A tyrosine on a strand of the target, archemetzincin from Nitrososphaerota, is the landmark of this binding site. The site also includes a helix bearing proline, leucine and valine, and loops with acidic side chains. The binder is a 68-residue miniprotein that meets this surface mainly through its strands.

Target sequence: MEIVLQPVLTDLDNNTLNNLGNDISREFENTRVTVSSATNNSNLMQLKKDITFQSSFDKHRNQWYSPKLLVWFFEKFRPNKDTKILFILDADAYSDGLNYVLGEAYPKGGLGIIYLPRIRQEFYGLKPDNKLFFERMVKESVHELGHVFGFSHCKNLQCVMHFSNTLKDTDNKMRCFCGTCRMKKIIF

Starting binder: MAYVHLVPPDGEQLFGSNPDDVEKIAEVARSKRIANVFVFDLPDYVRILILFEDGSWMSLVKPRRRRR

Every structure here is a model, and every verdict on binding comes from computation rather than measurement. Each candidate makes one or more swaps in the best design so far.

## Candidate 1: position 3

What happens when the binder's Tyr3, on the first strand, becomes Gly?

Prediction: The candidate ranks about the same, so the starting design stays. Tyr3 rests against target Asp96 and hydrogen bonds to the backbone of Asp96 and Gly97, whereas glycine holds no lasting contact. Binder Leu42 and Pro43 also lose their packing, which suggests that these contacts are dispensable here.

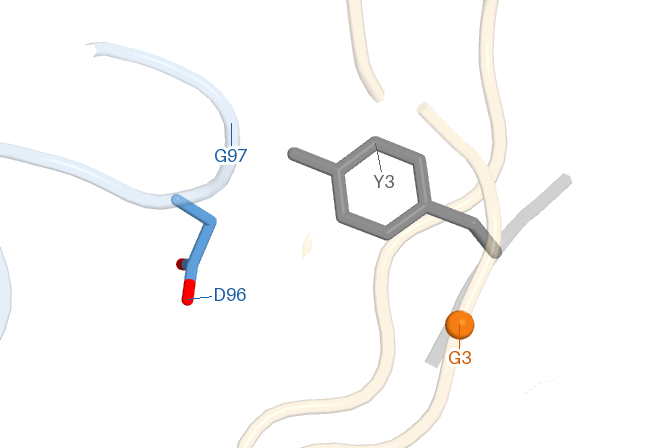
Tyr3 to Gly near target Asp96 and Gly97, with the old side chain gray, the new residue orange and target residues blue. These views use one predicted model apiece and draw its polar contacts as dashes; the text counts only contacts that most of the models share.

## Candidate 2: position 49

How does swapping Leu49 to Met on the third strand affect the design?

Prediction: Modelled binding is essentially unchanged, and leucine is kept. Leu49 lies against Pro67, Lys68 and Val71 of the target helix. Methionine keeps the first two, while binder Tyr3 loses its bond to the Asp96 backbone. Another nonpolar side chain of similar size appears adequate.

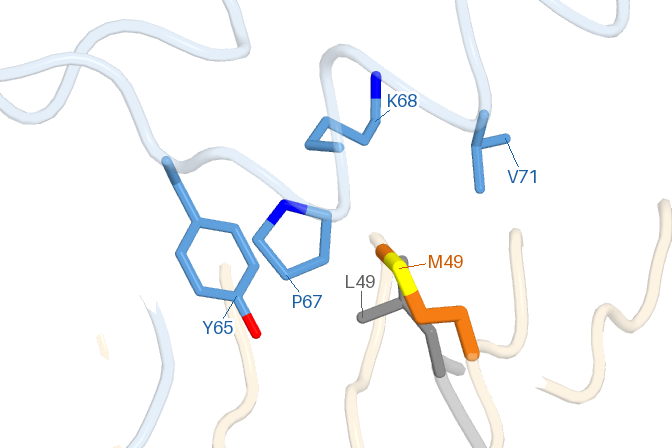
Leu49 to Met beside target Pro67, Lys68 and Val71.

## Candidate 3: positions 36, 47, 57 and 59

What follows from combining Asn36 to His, Arg47 to Phe, Trp57 to Met and Ser59 to Tyr, across strands two to four?

Prediction: The combination ranks lower and is dropped. In the starting binder, Asn36 hydrogen bonds to target Glu75, Ser59 bonds to Asp96, and Trp57 leans on Tyr65 and Lys68. Arg47 touches target Pro67, bonds to Ser95 and forms salt bridges with Asp96 and Glu104. The variant cannot be placed reliably, so its contacts are unknown. Losing the charge pairing is a plausible cause, but no swap is isolated.

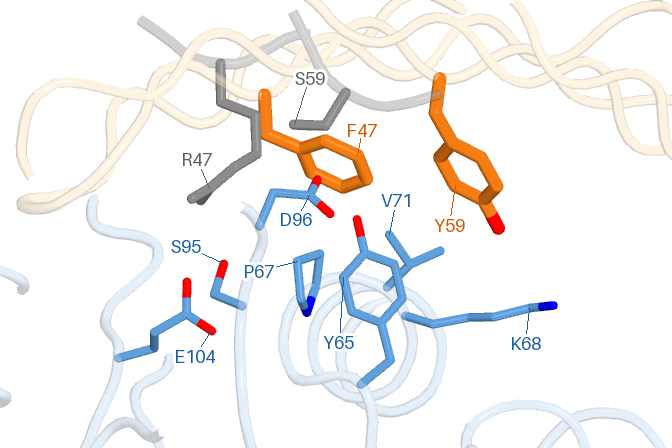
Arg47 to Phe and Ser59 to Tyr, with target Tyr65, Ser95, Asp96 and Glu104.

## Candidate 4: position 45

Where does Tyr45 to Phe, on the third strand, leave the design?

Prediction: It ranks level with the start and is not adopted. Either ring only grazes target Glu104, so the tyrosine hydroxyl seems to contribute little in this setting.

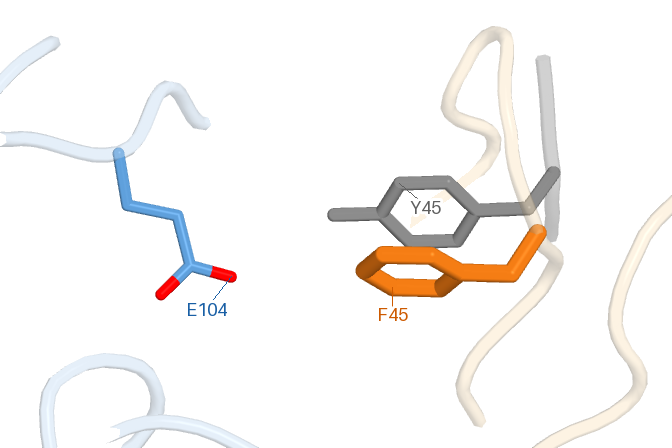
Tyr45 to Phe near target Glu104.

## Candidate 5: position 40

What is the effect of Phe40 to Trp on the second strand?

Prediction: This swap is predicted to improve binding greatly, giving a new best design so far. Both rings nestle against target Pro67, Leu70, Val71 and Tyr106, but tryptophan also hydrogen bonds to the backbone of Ala105. Its broader ring and NH donor probably suit a nonpolar patch with an available backbone carbonyl. The gain comes even though binder Tyr3 loses its hydrogen bonds and Leu51 leaves target Lys68.

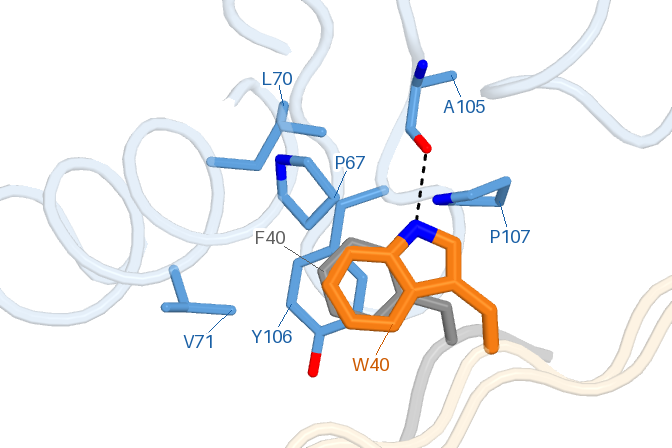
Phe40 to Trp among target Pro67, Leu70, Val71, Ala105 and Tyr106.

## Candidate 6: position 57

How does the design fare with Trp57 to Tyr on the fourth strand?

Prediction: The ranking hardly moves, and Trp57 stays. Tyrosine covers the same target residues, Tyr65 and Lys68, and binder Leu51 regains contact with Lys68. The smaller aromatic ring is apparently enough for this surface.

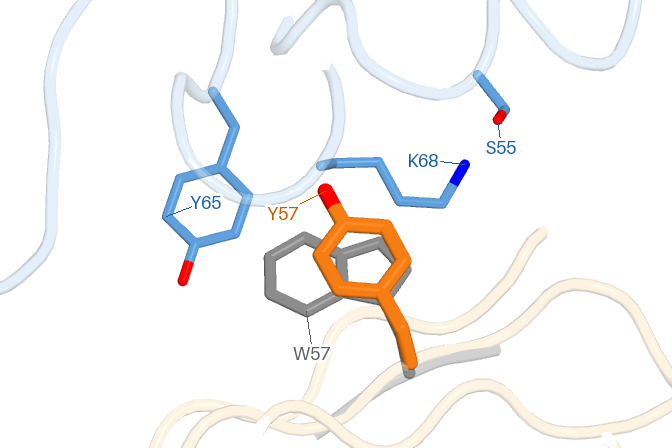
Trp57 to Tyr beside target Ser55, Tyr65 and Lys68.

## Candidate 7: position 3

What does Tyr3 to Met do on the first strand?

Prediction: Expected binding holds steady, and the swap is set aside. Tyr3 now simply lies against target Asp96 and Gly97, and methionine does likewise. Together with the glycine result, this suggests an undemanding position.

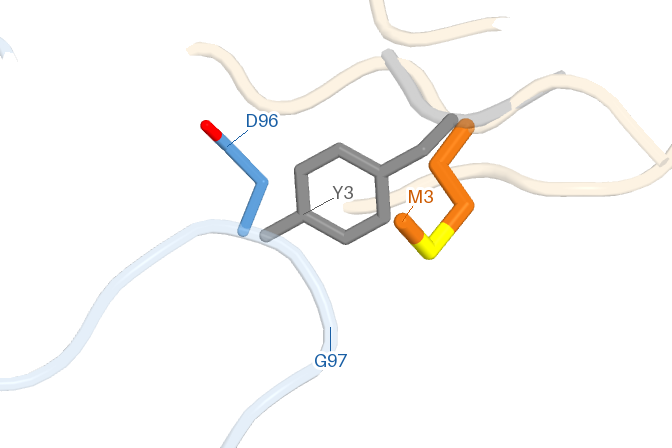
Tyr3 to Met next to target Asp96 and Gly97.

## Candidate 8: positions 4, 6 and 42

What comes of Val4 to Ile and Leu6 to Phe on the first strand, with Leu42 to Met on the second?

Prediction: The candidate ranks higher, and all three swaps carry forward. Positions 4 and 6 have no persistent target contact before or after, and Met42 meets target Pro107 as leucine does. The contacts do not explain the gain. Larger side chains might improve packing within the binder, but no single swap can take the credit.

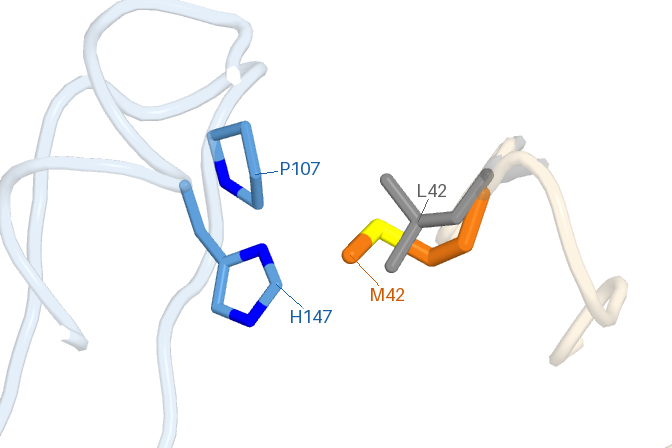
Leu42 to Met near target Pro107 and His147.

## Candidate 9: position 5

How does His5 to Met, on the first strand, compare with the best design so far?

Prediction: The two rank about equally, so histidine remains. His5 only brushes target Tyr94, while methionine settles against Tyr65. A flexible sulfur-containing side chain generally suits an aromatic ring, but this contact alone brings no evident benefit.

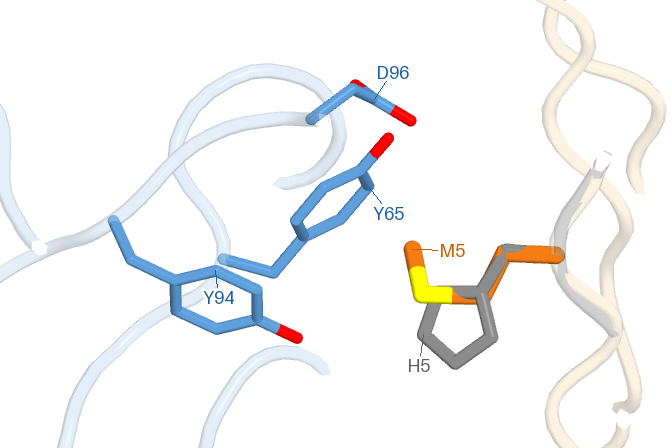
His5 to Met with target Tyr65, Tyr94 and Asp96.

## Candidate 10: position 57

With Ile4, Phe6 and Met42 in the binder, what does Trp57 to Tyr do?

Prediction: Computed binding is again about the same, and tryptophan is retained. Both rings sit against target Tyr65 and Lys68, supporting the idea that they are interchangeable here.

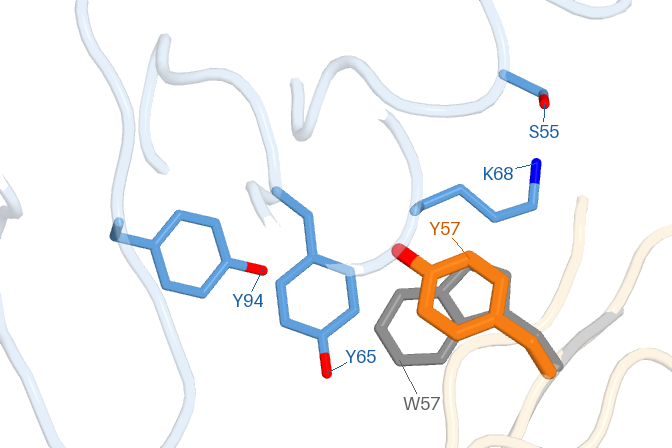
Trp57 to Tyr with target Ser55, Tyr65, Lys68 and Tyr94.

## Candidate 11: position 13

What is the result of Gln13 to Pro in a binder loop?

Prediction: The swap is predicted to impair binding and is discarded. Gln13 hydrogen bonds to target Asp58, whereas proline has no donor and makes no stable contact. Binder His5 gains packing against target Tyr94. The lost bond or a stiffer loop may account for the decline in this particular design.

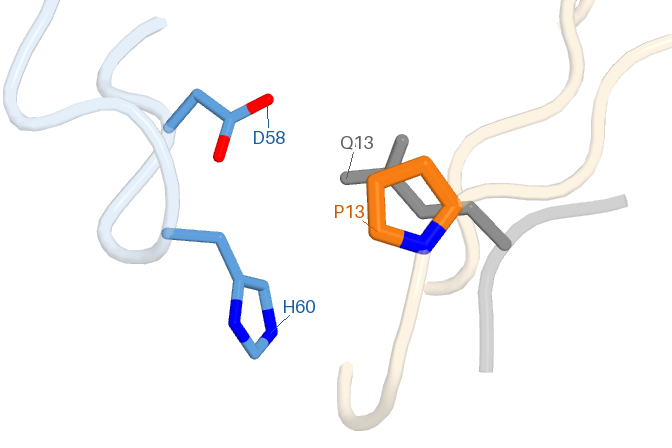
Gln13 to Pro near target Asp58 and His60.

## Candidate 12: positions 13, 45, 47 and 49

How does Gln13 to Asp fare alongside the third-strand swaps Tyr45 to Asn, Arg47 to Phe and Leu49 to Trp?

Prediction: This candidate ranks far lower and is not kept. No dependable bound arrangement emerges, so only the old contacts offer clues. Asp13 could repel target Asp58, the glutamine's partner, and Phe47 cannot form arginine's salt bridges with Asp96 and Glu104. Trp49 might crowd target Pro67 and Val71, while position 45 has only a marginal contact to lose. Both candidates containing Phe47 fall, though always with other swaps present.

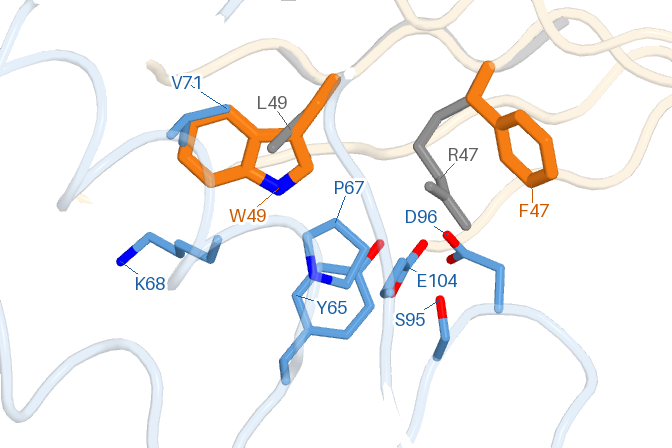
Arg47 to Phe and Leu49 to Trp, laid onto the earlier design's pose, with target Pro67, Val71, Asp96 and Glu104.

## Candidate 13: positions 13, 40 and 57

What happens with Gln13 to Ser, Trp40 to Phe and Trp57 to Tyr together?

Prediction: They are predicted to impair binding severely, and none is carried forward. Phe40 keeps the nonpolar contacts but loses the bond to target Ala105, and the short Ser13 scarcely reaches Asp58. Tyr57 preserves its packing, and binder His5 gains a bond to target Asp96. Since Tyr57 is neutral alone, suspicion falls on the other two swaps, particularly the reversal of the earlier gain at position 40.

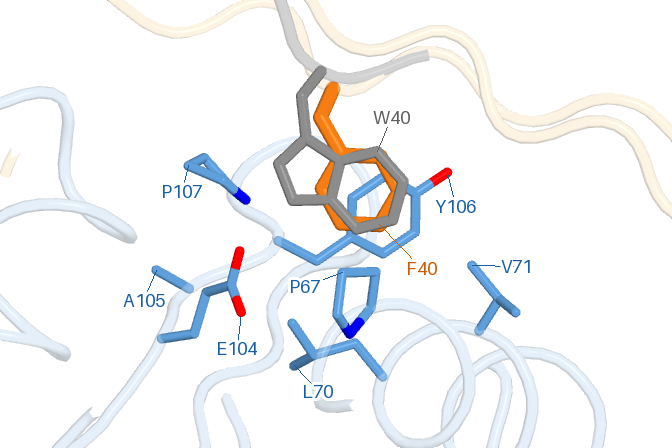
Trp40 to Phe among target Pro67, Leu70, Val71, Ala105 and Tyr106.

## Candidate 14: positions 3, 40, 49 and 57

Where does a candidate with Tyr3 to Glu, Trp40 to Phe, Leu49 to Phe and Trp57 to Tyr rank?

Prediction: It roughly ties with the best design so far, which stays. Phe40 gives up target Ala105 and Pro67, Glu3 only skims Asp96, and binder Asn36 loses its bond to Glu75. In return, Phe49 adds target Lys68 to its packing and Tyr57 bonds to the Ser55 backbone. Binder His5 engages target Tyr65 and Asp96, and Tyr45 bonds to Glu104. These gains may jointly offset the loss of Trp40.

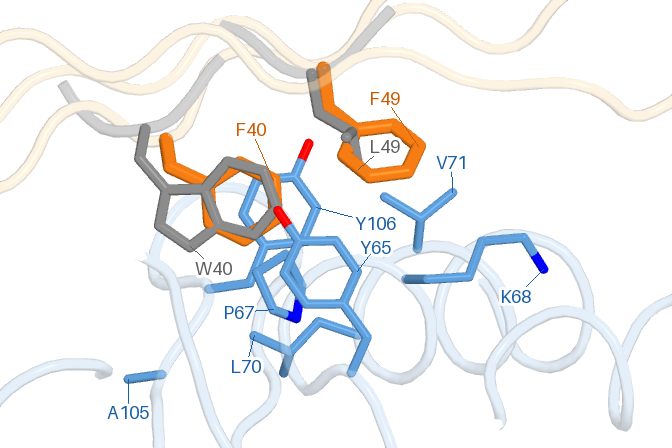
Trp40 to Phe and Leu49 to Phe, with target Pro67, Lys68, Val71, Ala105 and Tyr106.

## Candidate 15: positions 5, 13, 15 and 57

What results from the strand swaps His5 to Met and Trp57 to Tyr, plus the loop swaps Gln13 to Pro and Phe15 to His?

Prediction: The set ranks higher and becomes the best design so far. Met5 rests on target Tyr65, and Tyr57 adds a bond to the Ser55 backbone while keeping its packing. Pro13 forfeits the bond to Asp58, and position 15 still has no steady partner. Elsewhere, binder Glu12 packs and bonds with target His60, Phe38 reaches Tyr106, and Tyr3 leaves Asp96.

Alone, Met5 and Tyr57 are neutral and Pro13 ranks lower, while His15 is untested. A reshaped loop that presents Glu12 could explain the gain, but the credit belongs to the combination.

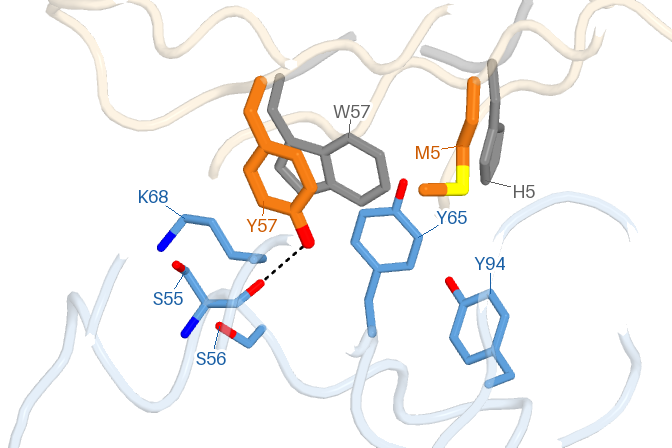
Trp57 to Tyr and His5 to Met near target Ser55, Tyr65, Lys68 and Tyr94.

## Candidate 16: positions 38, 40 and 43

How do Phe38 to Val and Trp40 to Ile on the second strand perform with Pro43 to Tyr in the following loop?

Prediction: The candidate ranks much lower and is rejected. Val38 loses target Phe74 and Glu75, and Ile40 retains only Tyr106. Binder Leu49 also slips from target Val71, and Tyr57 loses its Ser55 bond. Tyr43 extends proline's contact with target Ser152 to Pro107, Gly150 and Phe151, and bonds to the His147 backbone. These and other new contacts apparently cannot replace two broad rings against the helix.

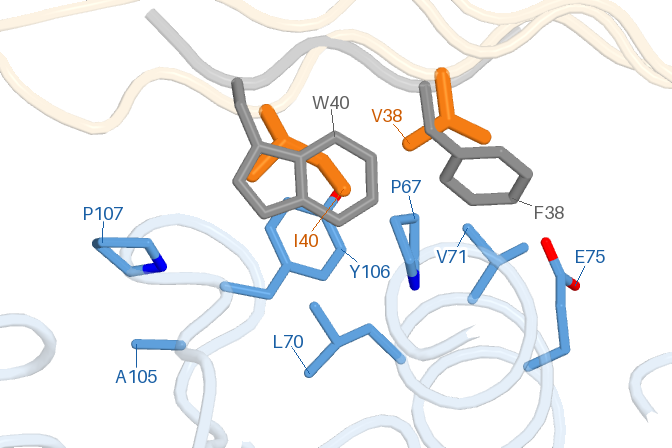
Trp40 to Ile and Phe38 to Val, with target Pro67, Leu70, Val71, Glu75 and Tyr106.

## What the target wants

The overall best is candidate 15, which ranks far higher than the start and has a confidently predicted interface. It carries Ile4, Met5, Phe6, Pro13, His15, Trp40, Met42 and Tyr57.

Final binder: MAYIMFVPPDGEPLHGSNPDDVEKIAEVARSKRIANVFVWDMPDYVRILILFEDGSYMSLVKPRRRRR

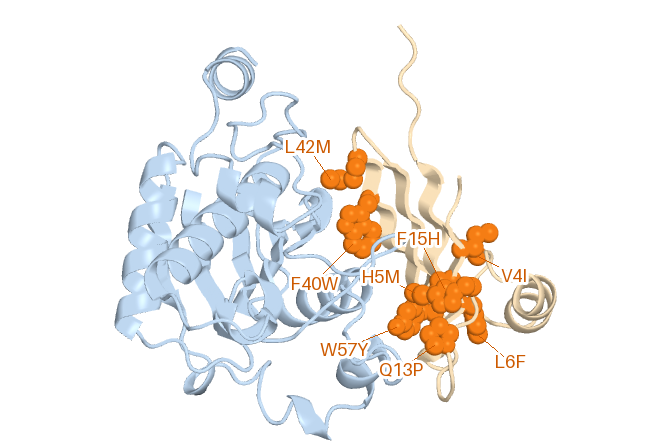
The whole final complex, with the target pale blue, the binder pale orange and side chains that differ from the start as orange spheres.

The predictions most clearly favor tryptophan at binder position 40, covering target Pro67, Leu70, Val71 and Tyr106 while donating a hydrogen bond to the Ala105 backbone. Combined swaps suggest keeping an aromatic ring at 38 for the same helix, and arginine at 47 for target Asp96 and Glu104.

Around this core, the models accept leucine or methionine at binder position 49, tryptophan or tyrosine at 57, and very different residues at 3. The binder loop seems to need a polar link, either Gln13 with target Asp58 or Glu12 with target His60. Ile4, Phe6 and Met42 are favored as a group, as are Met5, Pro13, His15 and Tyr57.

The predictions argue against small branched side chains at 38 and 40 together, combinations that remove the charge at 47, proline at 13 on its own, and giving up Trp40 without compensating contacts.